User: A phenylalanine on a helix of my target, a DUF424 family protein from Infirmifilum, touches two phenylalanines of my nanobody.

The target is: MRRIAVKVHTSGQYTLLAMCDEDLLGKEVNHGRVRVKFTEGFFGDNLLDPDSPELDAMLARADSITAFGRTCVERLARTFPSVSEAMIEVGGIPHVQIFKVPFE

The starting nanobody is: EVQLVESGGGLVQPGGSLRLSCTASGMNAIESTMGWYRQAPGNQRELAATISLFGFEIYADSVKGRFTISRDKNTVYLQMNSLKPEDTAVYYCHLRLRYRGGRIENYWGQGTQVTVSS

Predicted complex (target, then binder):
Amino acid sequence: MRRIAVKVHTSGQYTLLAMCDEDLLGKEVNHGRVRVKFTEGFFGDNLLDPDSPELDAMLARADSITAFGRTCVERLARTFPSVSEAMIEVGGIPHVQIFKVPFE
Amino acid sequence: EVQLVESGGGLVQPGGSLRLSCTASGMNAIESTMGWYRQAPGNQRELAATISLFGFEIYADSVKGRFTISRDKNTVYLQMNSLKPEDTAVYYCHLRLRYRGGRIENYWGQGTQVTVSS
Repeated sequence: MRRIAVKVHTSGQYTLLAMCDEDLLGKEVNHGRVRVKFTEGFFGDNLLDPDSPELDAMLARADSITAFGRTCVERLARTFPSVSEAMIEVGGIPHVQIFKVPFE
Repeated sequence: EVQLVESGGGLVQPGGSLRLSCTASGMNAIESTMGWYRQAPGNQRELAATISLFGFEIYADSVKGRFTISRDKNTVYLQMNSLKPEDTAVYYCHLRLRYRGGRIENYWGQGTQVTVSS
């Protein structure tokens, strides 16, 4: 199973977990008329097995999650069942955002 | 109240450079995305570049490798290199805010003219 890159971003008490498949790091994809870059600055240099307890802890603590790649999205679907319905593709790459703080 | 202060436009020759800046204030949101959209005469407003609070960057394909967006907290910068006449437009700072509870608000600057001409 391929590894994933992860980074925890914090602003005040708000936490976002950024995650992408390892093979996306350093790459760009086009989606329509825009380009998306998969930088270490946003996705980090911490490579984890998708089944690691460290990832479990990060998922539990995050207020939001931004994920790119089949491995990441498949892992998130096991923890958050609605992921399969919320998933979209960006330049052919599976993508999901999860916000744990509900509207209203 | 939310305020956007833009600067940095002007007239430049083809191949030249400009740096735009935009500072946002007066908000109490948990996430924000800032950047620029541009509008040339006769065209619709289109994305140039955006950057999230945590540094996730999106660029229009048309500015391919020539523009670099960066951000320091509530100030965003657009470094525009190798400018072409096609980059001539009014550049509008854009701020998208997400509040606790998920409410979204969008704010626009007054616009800054960039003109690339001989």

How do they meet?

Expert: That residue is the target's Phe42, contacted by Phe54 and Phe56 in the binder's CDR2 loop. Binder residues 58 to 61 follow the target's Arg33 to Lys37, while CDR1 meets its Tyr14 and CDR3 its Phe99. All structures and binding changes here are computed, not measured. Numbering runs sequentially along each chain, and the baseline is the best design so far.

User: Does binding get better or worse with Ile30 to Val and Tyr59 to Arg in the nanobody?

Expert: Better, most likely, so this becomes the baseline. Val30 in CDR1 still rests against target Tyr14. Arg59 in CDR2 keeps the backbone hydrogen bond to target Arg35 and trades contact with Lys37 for a salt bridge to Glu28. Binder Asp61 also gains a salt bridge to Arg35. Either substitution could be responsible.

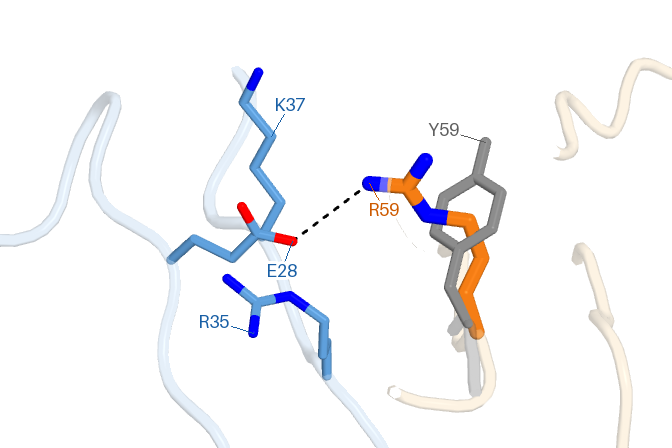
Tyr59 to Arg near target Glu28, Arg35 and Lys37, with the old side chain gray, the new orange and the target blue. Dashes in these pictures mark polar contacts in a single prediction; some don't hold up in repeat predictions, and the text doesn't count them.

User: True or false: Phe56 to Leu with Gly101 to Ala costs binding.

Expert: True, a loss is predicted. Phe56 reaches target Val36, Phe42, Phe43 and Phe68, whereas leucine reaches only Phe42 and Phe43. Position 101 in CDR3 has little contact either way, so an underfilled hydrophobic patch is the likelier cause.

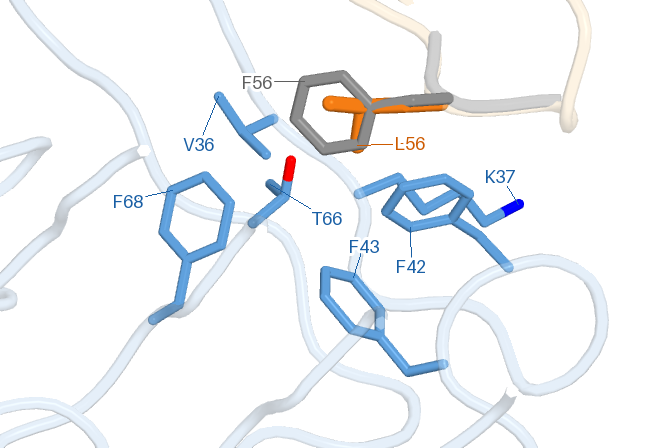
Phe56 to Leu among target Val36, Phe42, Phe43 and Phe68.

User: Would Phe54 to Leu with Arg98 to Ser hurt?

Expert: Yes, it's predicted to hurt badly, and no reliable pose emerges. Phe54 lies against target His9, Thr10, Ser11, Tyr14, Leu16 and Phe42, and Arg98 in CDR3 against Phe99. Smaller side chains may leave both surfaces poorly covered.

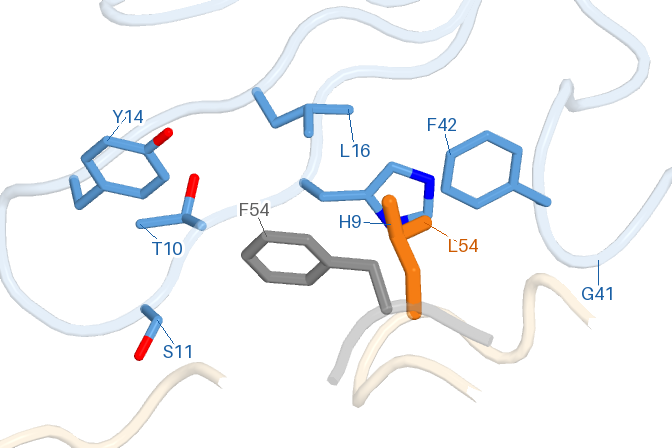
Phe54 to Leu, laid onto the baseline pose, near target His9, Tyr14, Leu16 and Phe42.

User: Does the design with Val30 to Arg and Arg59 to Tyr bind less well than the baseline?

Expert: Yes, less well in the prediction. Arg30 still touches target Tyr14, but Tyr59 cannot keep the salt bridge to Glu28. Binder Arg100 also loses its bridge to target Asp63, so the cause is hard to place.

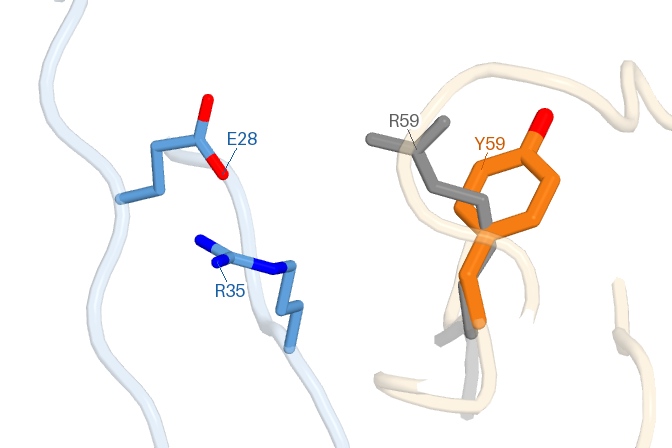
Arg59 to Tyr beside target Glu28 and Arg35.

User: I need something at least as good as the baseline. Does Leu53 to Asn with Arg59 to Gln clear that bar?

Expert: Yes, it's predicted to surpass it, and both substitutions carry forward. Position 53 in CDR2 only grazes target Ser11, before and after. Gln59 gives up the Glu28 bridge but adds a hydrogen bond to target Arg35 alongside the backbone one. Binder Lys64 also no longer crowds Arg35. A neutral amide may suit this positively charged strand better than another arginine.

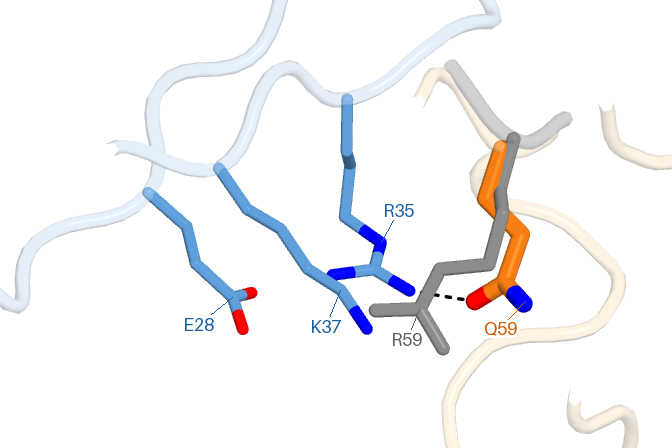
Arg59 to Gln near target Glu28, Arg35 and Lys37.

User: Does Val30 to Ile with Gln59 to Tyr strengthen binding?

Expert: No, predicted binding gets much weaker. Ile30 still meets target Tyr14. Tyr59 touches target Lys37 but lacks glutamine's extra bond to Arg35, and binder Asp61 loses its hydrogen bond to target Asn30. A thinner polar network may contribute.

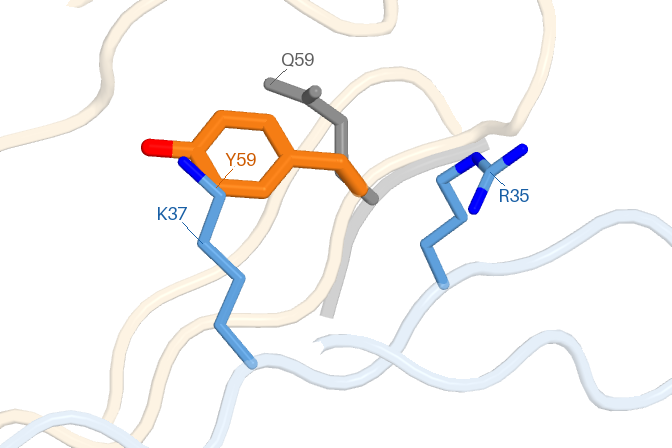
Gln59 to Tyr beside target Arg35 and Lys37.

User: Is binding better or worse with Phe54 to Asn and Gln59 to Leu?

Expert: Far worse, most likely, with no trustworthy pose. Asparagine is a small, polar substitute for a ring lying against target Leu16 and Phe42, and leucine's side chain cannot hydrogen bond to Arg35. Both could matter.

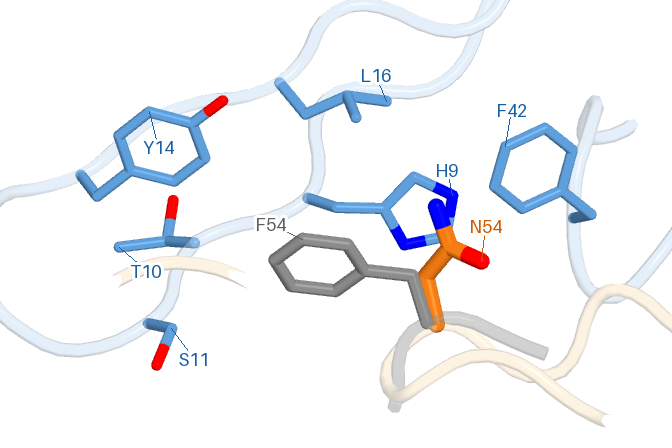
Phe54 to Asn, overlaid on the baseline pose, near target His9, Leu16 and Phe42.

User: True or false: Arg98 to Val with Gly101 to Arg sacrifices some binding.

Expert: True, by the prediction. Val98 still contacts target Phe99 and Arg101 settles against Pro102, but binder Phe54 loses touch with target Tyr14. The added CDR3 contact apparently does not compensate.

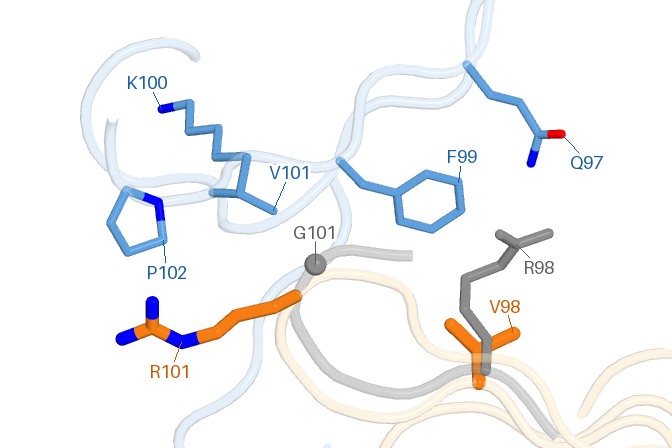
Arg98 to Val and Gly101 to Arg near target Phe99 and Pro102.

User: Would Phe56 to Leu with Gln59 to Tyr hurt?

Expert: Yes, a large loss is expected. Leu56 again misses target Val36 and Phe68, and Tyr59 drops the extra bond to Arg35. Binder Glu57 gains a backbone bond to target Lys37, seemingly too little to offset these losses.

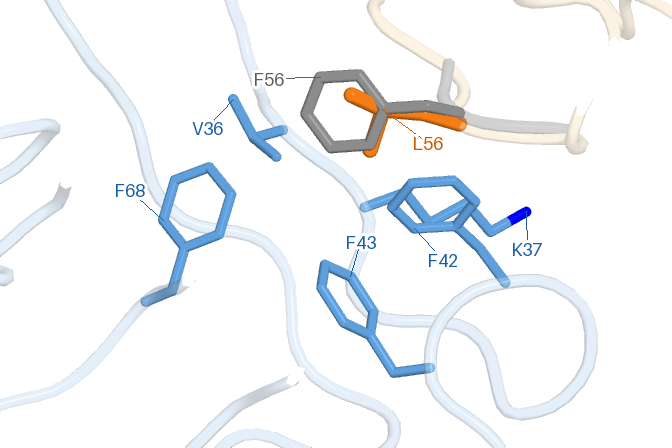
Phe56 to Leu near target Val36, Phe42, Phe43 and Phe68.

User: Does the design with Phe54 to Ser and Ile58 to Trp bind less well?

Expert: Yes, far less well as modelled, and its placement is uncertain. Serine removes the ring that lies between target His9 and Phe42, while tryptophan may be too bulky where Ile58 meets target Val34.

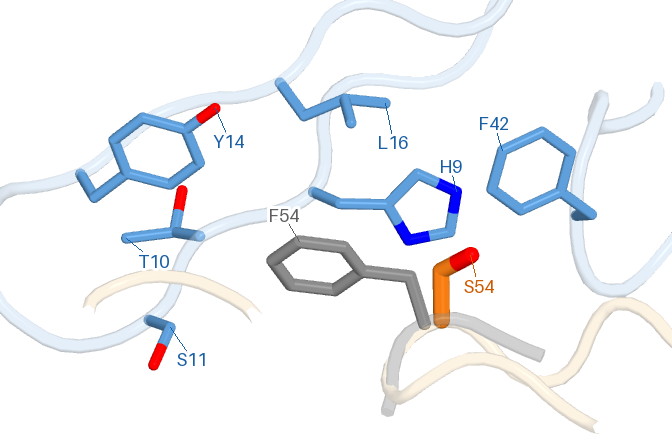
Phe54 to Ser, placed on the baseline pose, near target His9, Tyr14 and Phe42.

User: I need to match the baseline at least. Does Arg98 to His with Gly102 to Phe manage that?

Expert: No, it's predicted to fall short. His98 keeps the contact with target Phe99, and Phe102 in CDR3 lies against Phe99 and Val101, where glycine hardly reached. These added contacts do not explain the loss.

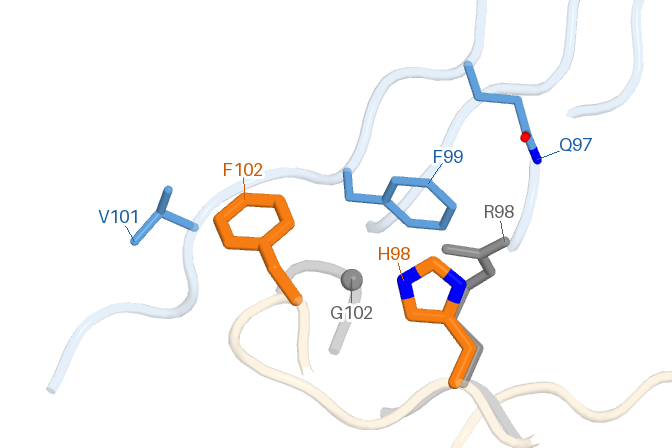
Arg98 to His and Gly102 to Phe near target Phe99 and Val101.

User: Does Ile58 to Glu with Gln59 to Leu strengthen binding?

Expert: No, computed binding is much weaker, without a dependable pose. Glutamate puts a charge where isoleucine covers the hydrophobic target Val34, and leucine removes the amide beside Arg35. Either could unsettle the pairing along this strand.

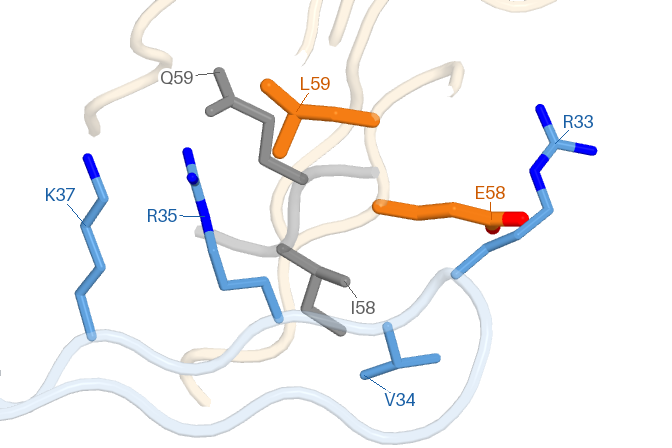
Ile58 to Glu and Gln59 to Leu along target Val34, Arg35 and Lys37.

User: Better or worse with Gln59 to Tyr and Gly101 to Asn?

Expert: Most likely neither, so the baseline stays. Tyr59 keeps only the backbone bond to target Arg35, and Asn101 makes no lasting contact. Binder Asp61 retains its bond to target Asn30 this time. Tyrosine is therefore tolerable in some settings, and glutamine's extra bond cannot alone explain the earlier losses.

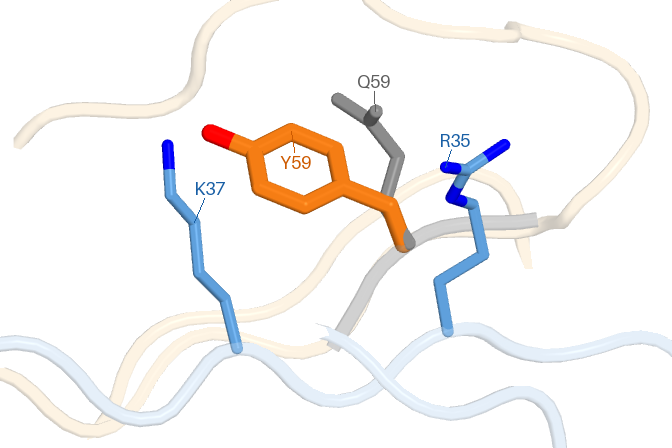
Gln59 to Tyr next to target Arg35 and Lys37.

User: True or false: Asn28 to Ser with Val30 to Ile costs binding.

Expert: True, the predicted loss is large, and no convincing pose remains. Binder Asn28 has no stable target contact, and isoleucine has reached target Tyr14 in other designs. The contacts offer no explanation, though the shape of CDR1 might change.

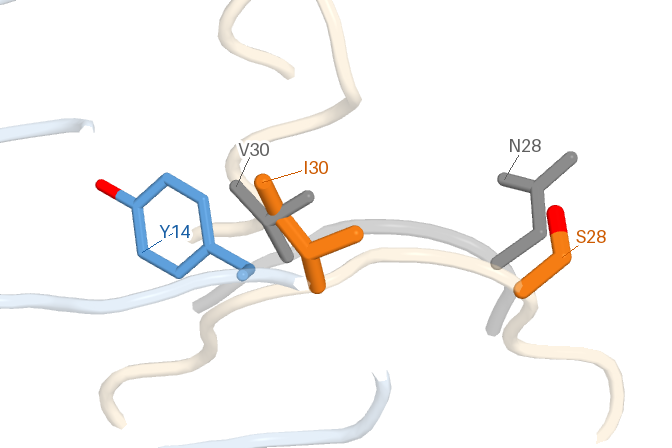
Asn28 to Ser and Val30 to Ile, laid onto the baseline pose, near target Tyr14.

User: Would Phe54 to Tyr with Glu57 to Leu hurt?

Expert: Yes, it's predicted to hurt. Tyr54 keeps most of the ring's contacts and adds a backbone hydrogen bond with target His9, but loses Tyr14. Leu57 touches target Lys37 without glutamate's salt bridge. Retaining a ring may explain why this design holds its pose, unlike the others changed at 54.

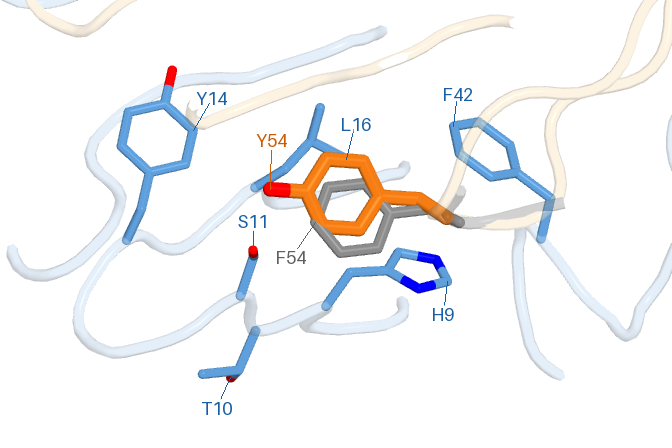
Phe54 to Tyr among target His9, Tyr14, Leu16 and Phe42.

User: Does the design with Arg98 to Met and Gly101 to Ser bind less well?

Expert: No, it's predicted to bind better and becomes the baseline. Met98 rests on target Phe99 as arginine did, and Ser101 merely brushes it. A long, flexible, uncharged side chain may suit that ring better than arginine, valine or histidine, though serine's share is unknown.

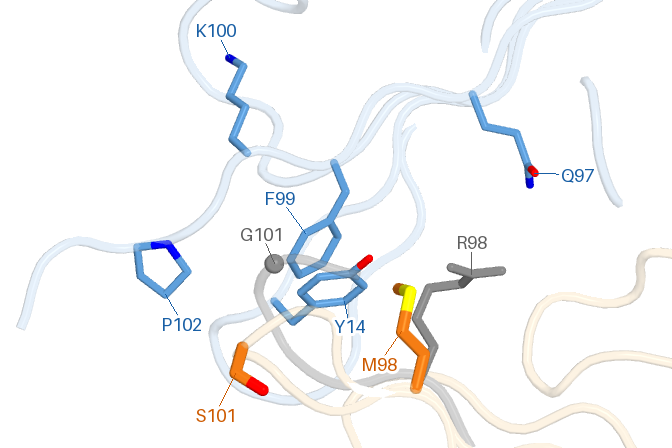
Arg98 to Met and Gly101 to Ser near target Phe99 and Pro102.

User: I need no loss against this baseline. Does Gly55 to Leu with Phe56 to Tyr qualify?

Expert: No, the prediction falls far short. Leu55 gains contact with target Gly41, but Tyr56 loses Phe43, and binder Arg100 leaves target Pro102. The hydroxyl may fit the hydrophobic patch poorly, or CDR2 may need glycine's backbone freedom.

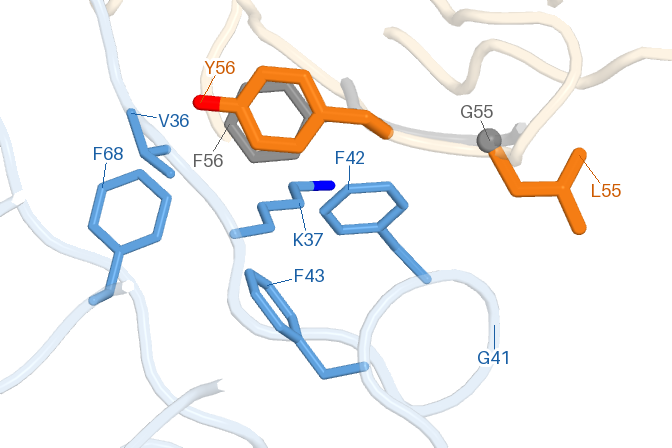
Gly55 to Leu and Phe56 to Tyr near target Gly41, Phe42, Phe43 and Phe68.

User: Does Phe54 to Asn with Glu57 to Tyr strengthen binding?

Expert: No, it's expected to weaken greatly, with no credible pose. The design gives up both the ring against target Phe42 and the negative charge paired with Lys37. Asn54 now appears in two such designs with different partners, which points toward the missing ring.

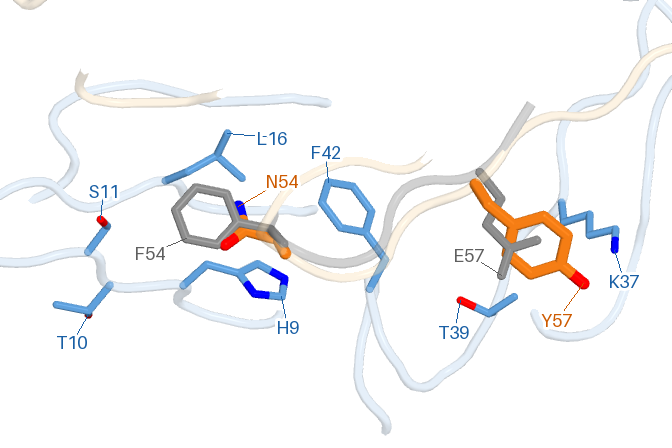
Phe54 to Asn and Glu57 to Tyr, overlaid on the baseline pose, near target His9, Lys37 and Phe42.

User: Does binding get better or worse with Phe56 to Leu and Gln59 to Trp?

Expert: Much worse, most likely, and the pose is unresolved. Leucine fell short of target Val36 and Phe68 in earlier designs, and tryptophan replaces the amide beside Arg35 with a bulky ring that may crowd the strand.

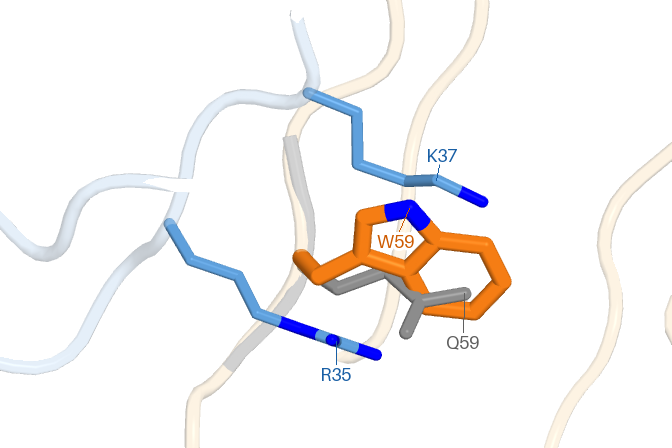
Gln59 to Trp beside target Arg35 and Lys37.

User: Which design is best overall?

Expert: The one carrying Ile30 to Val, Leu53 to Asn, Tyr59 to Gln, Arg98 to Met and Gly101 to Ser. It has a confidently modelled interface and is predicted to bind far better than the start.

Its sequence is: EVQLVESGGGLVQPGGSLRLSCTASGMNAVESTMGWYRQAPGNQRELAATISNFGFEIQADSVKGRFTISRDKNTVYLQMNSLKPEDTAVYYCHLRLMYRSGRIENYWGQGTQVTVSS

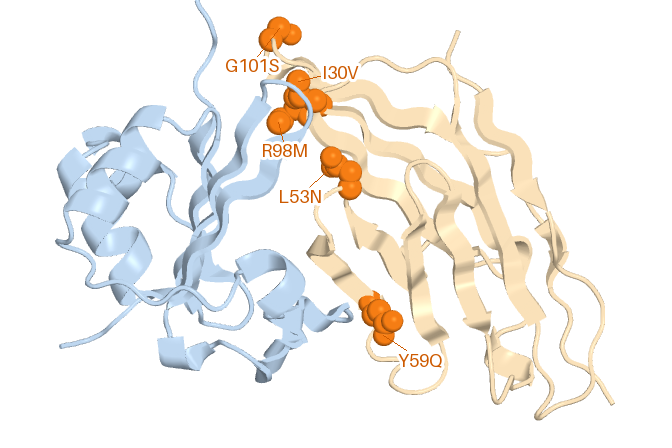
The final complex, target pale blue and binder pale orange, with side chains that differ from the start as orange spheres.

User: What does this target want from a binder?

Expert: The predictions favor two phenylalanines around target Phe42: binder Phe54 reaching toward His9, Tyr14 and Leu16, and Phe56 covering Val36, Phe43 and Phe68. Along the neighboring strand, they favor hydrophobic Ile58 on target Val34, a backbone bond and a neutral amide from Gln59 to Arg35, and acidic Glu57 and Asp61 facing Lys37 and Arg35. At the edges, the best design sets Val30 and Glu31 against target Tyr14, and Met98 against Phe99, with a small residue at 101.

The predictions disfavor shrinking either phenylalanine or adding a hydroxyl to it, putting bulk at 55 or 102, placing charge or a large ring at 58, and removing the acid at 57. Leucine and tryptophan at 59 also appear only in much weaker modelled binders. Because the substitutions come in pairs, each single preference remains an inference.